The surface covered by the binder was made of two helices and the loop between them, on a type II toxin-antitoxin system RelE/ParE family toxin from Sphaerotilaceae. The binder was a nanobody (VHH) of 116 residues. All structures and binding outcomes described here were computed, and none was measured.

Target sequence: MTPKYTVTLLQEAVEDLRRLEDFSIERELASETPDWTNPQRALDAIREGMRLLSWSPFTCRRAELGNGRSRELIVPFGGTGYIVLFEIVGDHVIVGAVRHQREEDYRH

Starting binder sequence: EVQLVESGGGQVETGGSLRLSCQASGSLDIIKVVAWFRQRPGKEREFVATILISKGITTYGSSVKGRFTISRDNAKSTVYLQMNSLKPEDTAVYYCYALLFGGSSWGQGTQVTVSS

In silico complex, binder last:
Amino acid sequence: MTPKYTVTLLQEAVEDLRRLEDFSIERELASETPDWTNPQRALDAIREGMRLLSWSPFTCRRAELGNGRSRELIVPFGGTGYIVLFEIVGDHVIVGAVRHQREEDYRH
Amino acid sequence: EVQLVESGGGQVETGGSLRLSCQASGSLDIIKVVAWFRQRPGKEREFVATILISKGITTYGSSVKGRFTISRDNAKSTVYLQMNSLKPEDTAVYYCYALLFGGSSWGQGTQVTVSS
């Protein structure tokens, strides 16, 4: 079976992945017992989620942000997760952003 | 993909020194972190030292702090672990690990044996 959609990351989303990896690196640097496989495992989880969008992107809910045209994919990882923001344009899935899920809720 | 080759292991008496090398197959510029881990007999792999390549920031496990020093030579694409004041409990296979954006690699390991 061939996937129905081509998934493409905008440059902003690629930069988001770099920032997320840097954050993971900083967390491990601060740990007394770092597990240096965690930054790669987090990115692998996000990539697997994005790969699944090539099959059934319309099953993802619309994002509360992004003018009602954006959709979000929730990628669980550890005790939290990531949000992949994308739009469907023809037979393409355009990923525009990736961020932490709910990490900011704990800062307030 | 980056390949890592460790060298410099061997046998040494308590109190001695060894320098391990981890040579990368390409420029260190594409590597974000290099870390050393070790696996002591009957134990799980444990963290030894880290260097953040861009900033040169280093961190160490509590059992080696003050005795081991991680450093790099960008021209040779190599990261070093200088091990001083070696103890029998430092006997282990030492592994080099590199983290890149979107990729990572382990070396094959090098044996360090510290005799009493």

Residues are numbered sequentially along each chain, without an antibody numbering scheme. In the starting model, the target's loop residue W36 lay among binder residues V33, A35, F37, F47, T50 and Y97. Binder K32 formed salt bridges with target E21 and D22, while CDR3 reached across both helices. Each candidate was made by changing the parent sequence, meaning the best binder found up to that point, and was compared with it.

The G103S, S104D variant was predicted to engage the target more strongly than the starting binder did. Both CDR3 positions kept their relationship with target Q40, a backbone hydrogen bond from 103 and side-chain contact from 104. Serine may have steadied the loop, being less flexible than glycine, but the contacts did not explain the gain or assign it to either change. This candidate became the parent sequence.

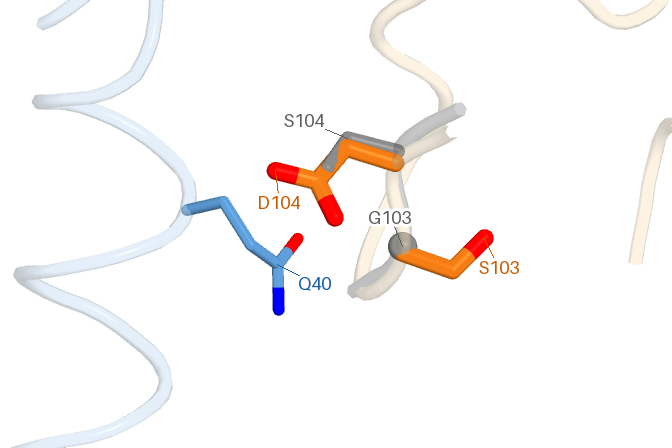
G103S and S104D beside target Q40, with old side chains in gray, new ones in orange and target residues in blue. In every panel, a dashed line is a polar contact in that particular model; the description keeps to bonds found in a majority of the models.

Carrying A35L, the binder was greatly impaired in predicted binding. The CDR1 alanine had rested against target W36, and with leucine there the binder could not be placed reliably. The methyl group of alanine probably left room for the indole ring that a larger side chain took away. The change was dropped.

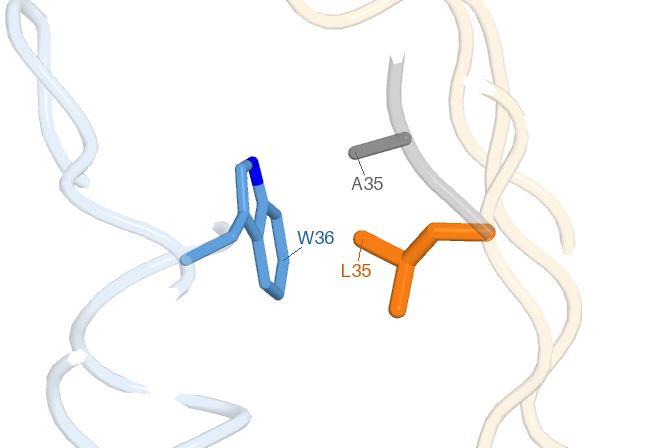
A35L and target W36.

When changed by T59I and F101I, the binder was expected to bind much less strongly, and no dependable complex emerged. T59 in CDR2 had only grazed target L29, whereas F101 in CDR3 had lain against target L17, R18, E21 and L43. Losing that broad ring was a plausible cause, although the two changes were not separated. Neither was kept.

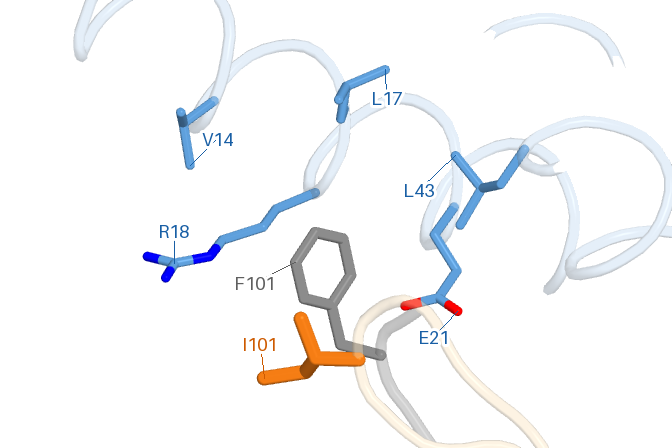
F101I among target V14, L17, R18, E21 and L43.

For the F101R, D104H candidate, computed binding was weaker than that of the parent sequence. R101 formed salt bridges with target E21 and D22 and a hydrogen bond to the backbone of target R18, but gave up the leucines that phenylalanine had touched. H104 still met target Q40. Elsewhere, binder K32 lost its salt bridge to target E21, and binder G102 lost a backbone hydrogen bond that it made to target R47 in the parent. The new charge pairs apparently did not repay these losses, and the parent stayed.

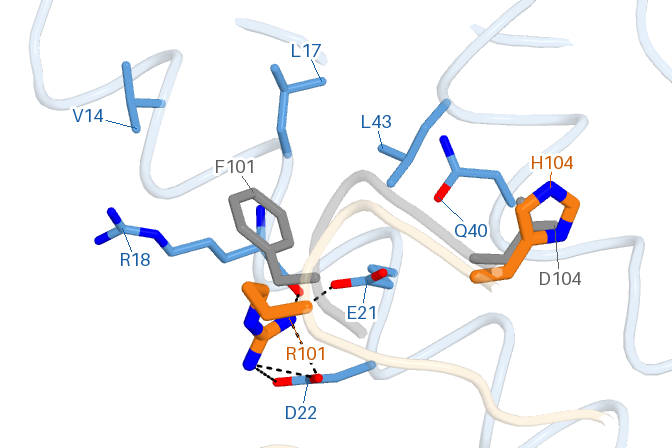
F101R and D104H with target V14, L17, R18, E21, D22, Q40 and L43.

Variant L99H, F101L had a far lower predicted affinity and was discarded. Binder L99 had touched target I25, P39 and Q40; histidine left I25 and hydrogen-bonded to target E21. L101 only brushed target R18 and E21. Binder L52 gained contact with target L29 and W36, but binder F37 and Y97 both lost hold of W36. This suggested that the pair of changes had shifted the whole binder on its site.

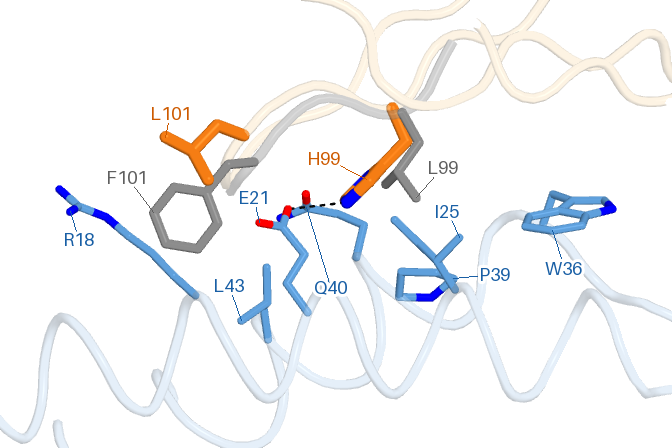
L99H and F101L with target R18, E21, I25, W36, P39, Q40 and L43.

Taken on its own, F101W appeared to favor binding in the model. Tryptophan met the same target residues as phenylalanine had: L17, R18, E21 and L43. Arginine and glutamate have nonpolar stems beneath their charged tips, so together with the leucines they can offer a broad hydrophobic surface, which the larger ring probably covered more fully. W101 joined the parent sequence.

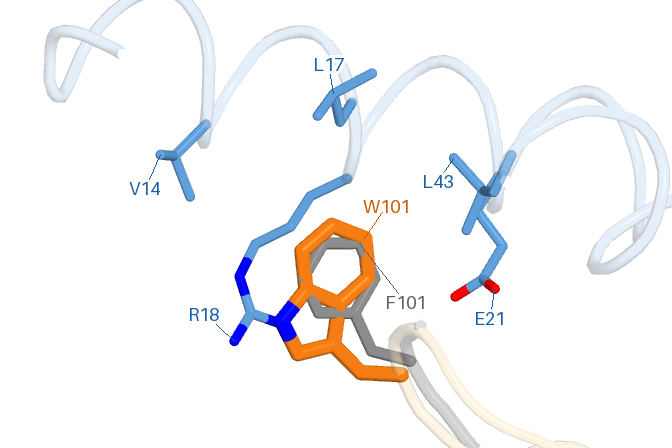
F101W among target V14, L17, R18, E21 and L43.

The Y97V variant was predicted to engage the target far less strongly than the parent sequence did. The CDR3 tyrosine had hydrogen-bonded to the backbone of target W36 and pressed against both W36 and T37. Valine has neither the reach nor a hydroxyl group, which may be why the model found no settled arrangement. Tyrosine was retained.

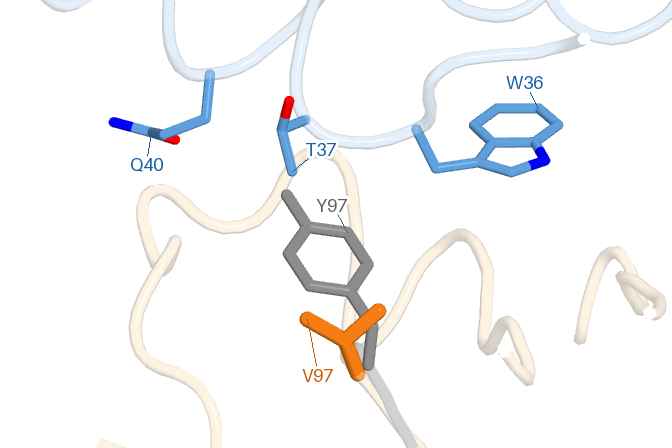
Y97V, overlaid on the parent's pose, with target W36, T37 and Q40.

With Y97F and S103P, the binder was severely impaired in computed binding, and its position became uncertain. Phenylalanine kept the ring but lacked the hydroxyl for bonding to the backbone of target W36. Proline, which restricts the main chain and has no amide hydrogen, replaced a serine whose backbone had bonded to target Q40. Either change could have been responsible, and both were dropped.

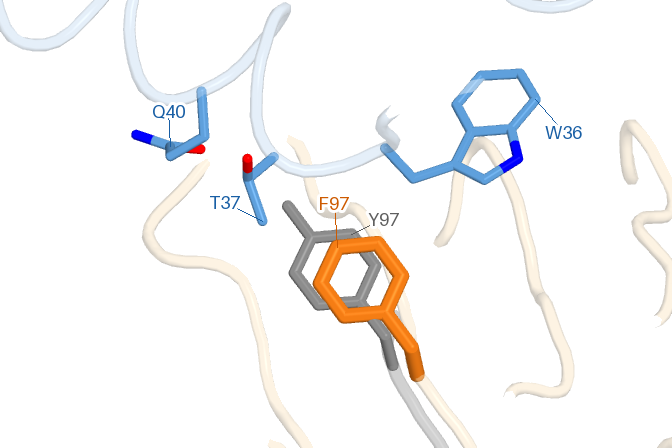
Y97F near target W36, T37 and Q40.

Changed by G56D and G102D, the binder was expected to bind more strongly. Position 56 in CDR2 made no lasting contact with the target before or after. G102 had offered only backbone hydrogen bonds, to target Q40 and R47. D102 formed a salt bridge with R47, a hydrogen bond with Q40 and a backbone hydrogen bond with target E21, and it also lay against L43 and R47. These contacts plausibly outweighed repulsion from nearby target D44, though a contribution from G56D could not be excluded. Both changes entered the parent sequence.

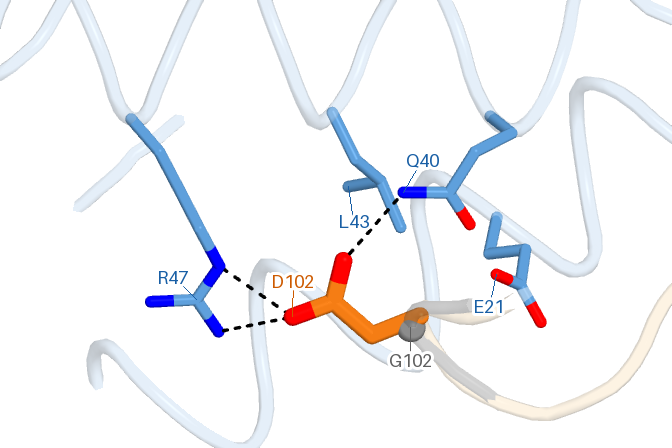
G102D with target E21, Q40, L43 and R47.

Predicted binding of the T50W, W101D candidate was much weaker than that of the parent, and it yielded no trustworthy complex. T50 in CDR2 had both touched and hydrogen-bonded to target W36, where a tryptophan risked crowding. Aspartate at 101 removed the large ring and brought a negative charge toward target E21 and the neighboring leucines. The damage could not be divided between the changes, and neither was adopted.

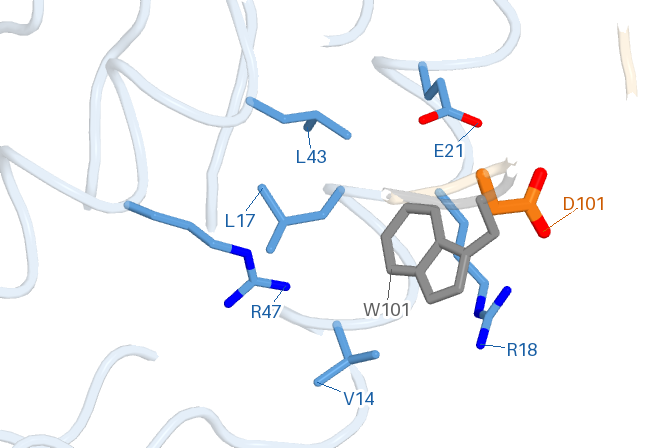
W101D, overlaid on the parent's pose, with target V14, L17, R18, E21, L43 and R47.

Variant T50I, D104W showed a far lower computed affinity, with no reliable placement on the target. Isoleucine is branched like threonine but cannot hydrogen-bond to target W36 through its side chain. Tryptophan added considerable bulk where binder D104 had met target Q40. Either effect might have upset the fit, and the parent was kept.

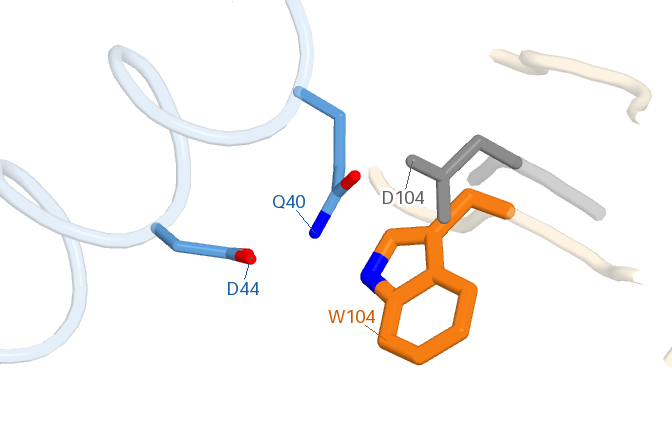
D104W beside target Q40 and D44.

Taken together, L99R and D104E appeared to disfavor binding strongly in the model, which could not settle on a complex. Binder L99 had sat against target I25 and P39, nonpolar partners poorly suited to a charged arginine. Glutamate preserved the charge of D104 beside target Q40 and looked the milder change, but it was not tested alone. Both were set aside.

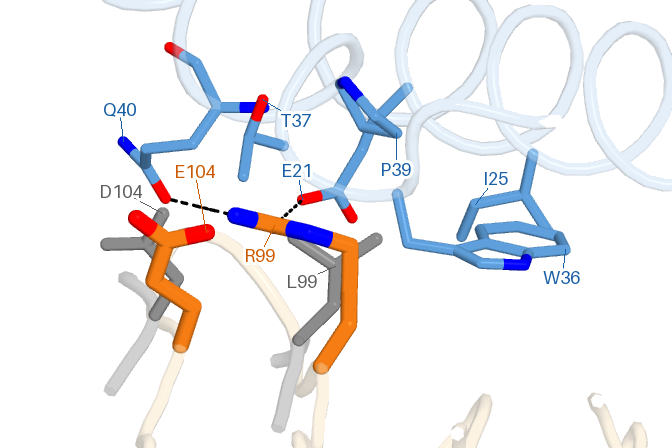
L99R and D104E with target E21, I25, W36, T37, P39 and Q40.

The T50F variant was predicted to engage the target much less strongly, and its docking was unresolved. As a lone change, it showed that position 50 was sensitive in its own right. Phenylalanine removed the hydroxyl that had bonded to target W36 and probably intruded on the space for the indole. Threonine stayed.

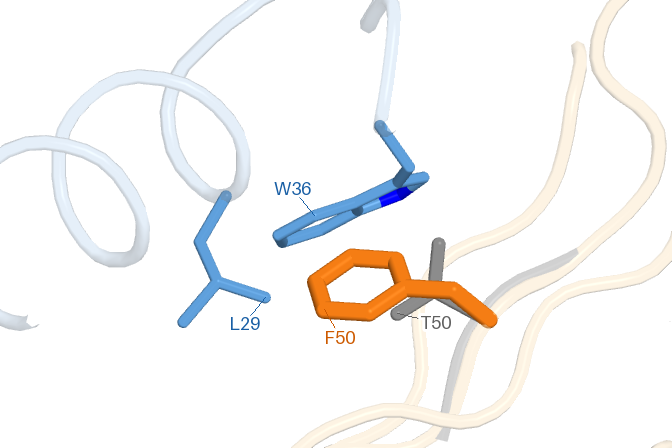
T50F, overlaid on the parent's pose, with target L29 and W36.

Carrying D102F, the binder was greatly impaired in modelled binding. Phenylalanine reached target L17 and L43, but the salt bridge to target R47 and the hydrogen bonds to E21 and Q40 disappeared. Binder W101 also lost contact with L43, as though the neighboring rings competed for one patch. Hydrophobic contact here seemed a poor exchange for the polar network, and aspartate was retained.

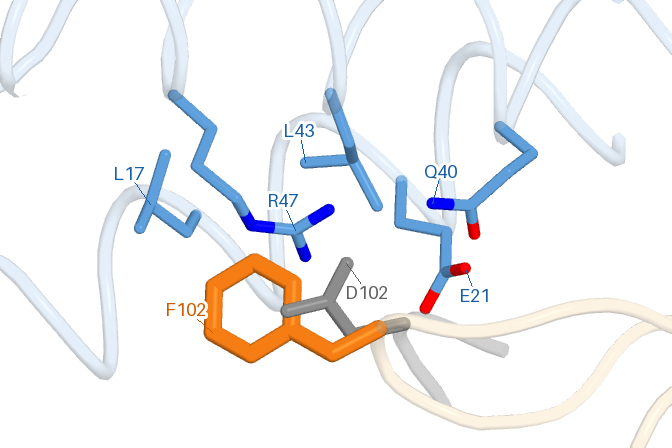
D102F with target L17, E21, Q40, L43 and R47.

When changed by A35R and L99F, the binder was expected to bind far less strongly, and no credible arrangement was found. Arginine put a long, charged side chain where alanine had met target W36, recalling the likely crowding by leucine. Phenylalanine enlarged the residue facing target I25 and P39, though its separate effect remained unknown. Neither change was carried forward.

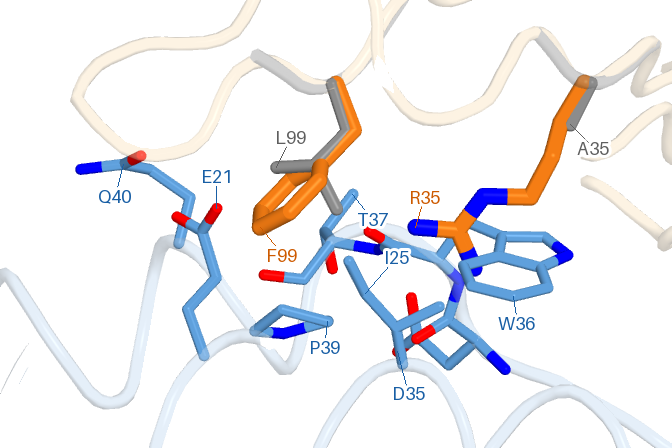
L99F and A35R, overlaid on the parent's pose, with target E21, I25, D35, W36, T37, P39 and Q40.

For the T50N, Y97P candidate, computed binding was much weaker than that of the parent sequence, with no well-defined complex. Both original residues had hydrogen-bonded to target W36. Asparagine is polar but shaped differently from threonine, while proline removed the tyrosine's ring and hydroxyl and may have distorted the strand leading into CDR3. The pair was rejected.

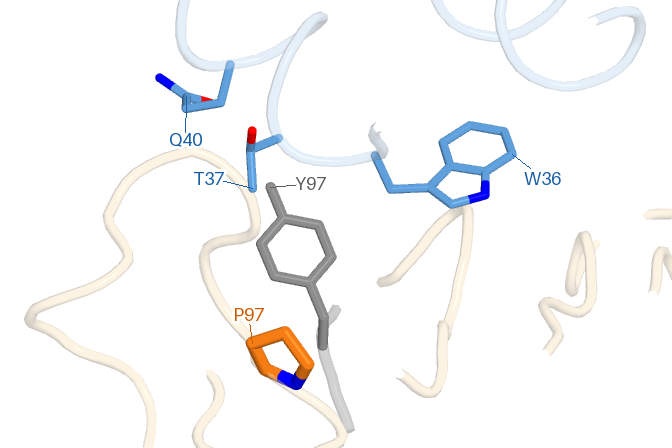
Y97P, overlaid on the parent's pose, with target W36, T37 and Q40.

Variant K32Y, A35L had a far lower predicted affinity and could not be positioned with confidence. Tyrosine lacked the charge with which binder K32 had paired with target E21 and D22 while lying against I25. However, A35L beside target W36 had already been very damaging alone in an earlier parent, so this result said little about K32Y itself. The parent was unchanged.

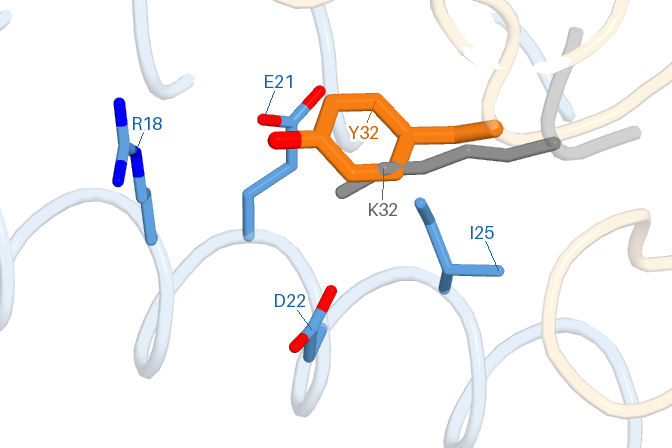
K32Y with target R18, E21, D22 and I25.

By itself, Y97W appeared to disfavor binding strongly in the calculations, leaving the binding mode undetermined. Tryptophan is aromatic and can donate a hydrogen bond, but its donor sits in a different place on a wider ring. It probably could not reproduce the tyrosine's fit against target W36 and T37 or its bond to the W36 backbone. The change was not kept.

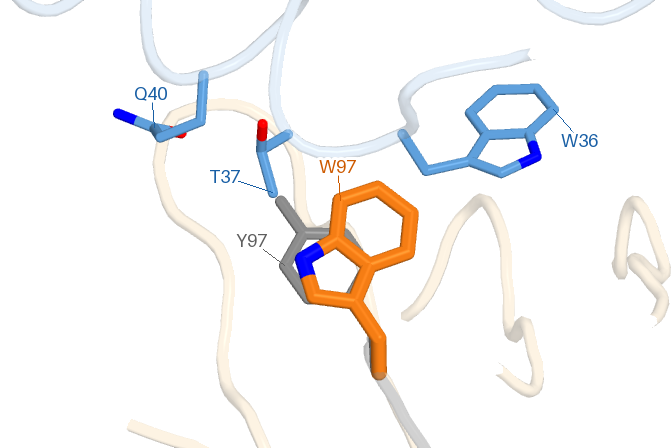
Y97W, overlaid on the parent's pose, with target W36, T37 and Q40.

The best design overall carried G56D, F101W, G102D, G103S and S104D. Its predicted binding was far better than that of the starting binder, and its interface was modelled with confidence.

Final binder sequence: EVQLVESGGGQVETGGSLRLSCQASGSLDIIKVVAWFRQRPGKEREFVATILISKDITTYGSSVKGRFTISRDNAKSTVYLQMNSLKPEDTAVYYCYALLWDSDSWGQGTQVTVSS

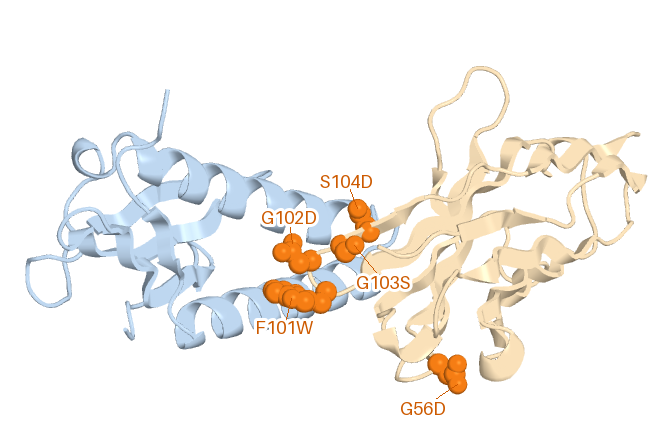
The whole final complex, with the target in pale blue, the binder in pale orange and side chains that differ from the start as orange spheres.

The predictions favored a binder that kept a close-fitting pocket around target W36: a small alanine at 35, a threonine at 50 to hydrogen-bond to it, and a tyrosine at 97 to reach its backbone. Binder V33, F37 and F47 completed this pocket but were never varied. Single changes at 35, 50 and 97 were all very costly, so added bulk or lost hydrogen bonds there were the clearest things to avoid.

Along the helices, the predictions favored a large aromatic residue at binder 101, with tryptophan preferred, over target L17, R18, E21 and L43. Next to it they favored aspartate at 102, facing target Q40 and R47, and disfavored a second ring. Binder S103 and D104, which were gained as a pair, lay against target Q40. The favored design also kept leucine at 99 against target I25 and P39, and lysine at 32 against target E21 and D22, although these were only ever changed in company. Candidates with a smaller or charged residue at 101 all fared worse in the models, even when they gained salt bridges.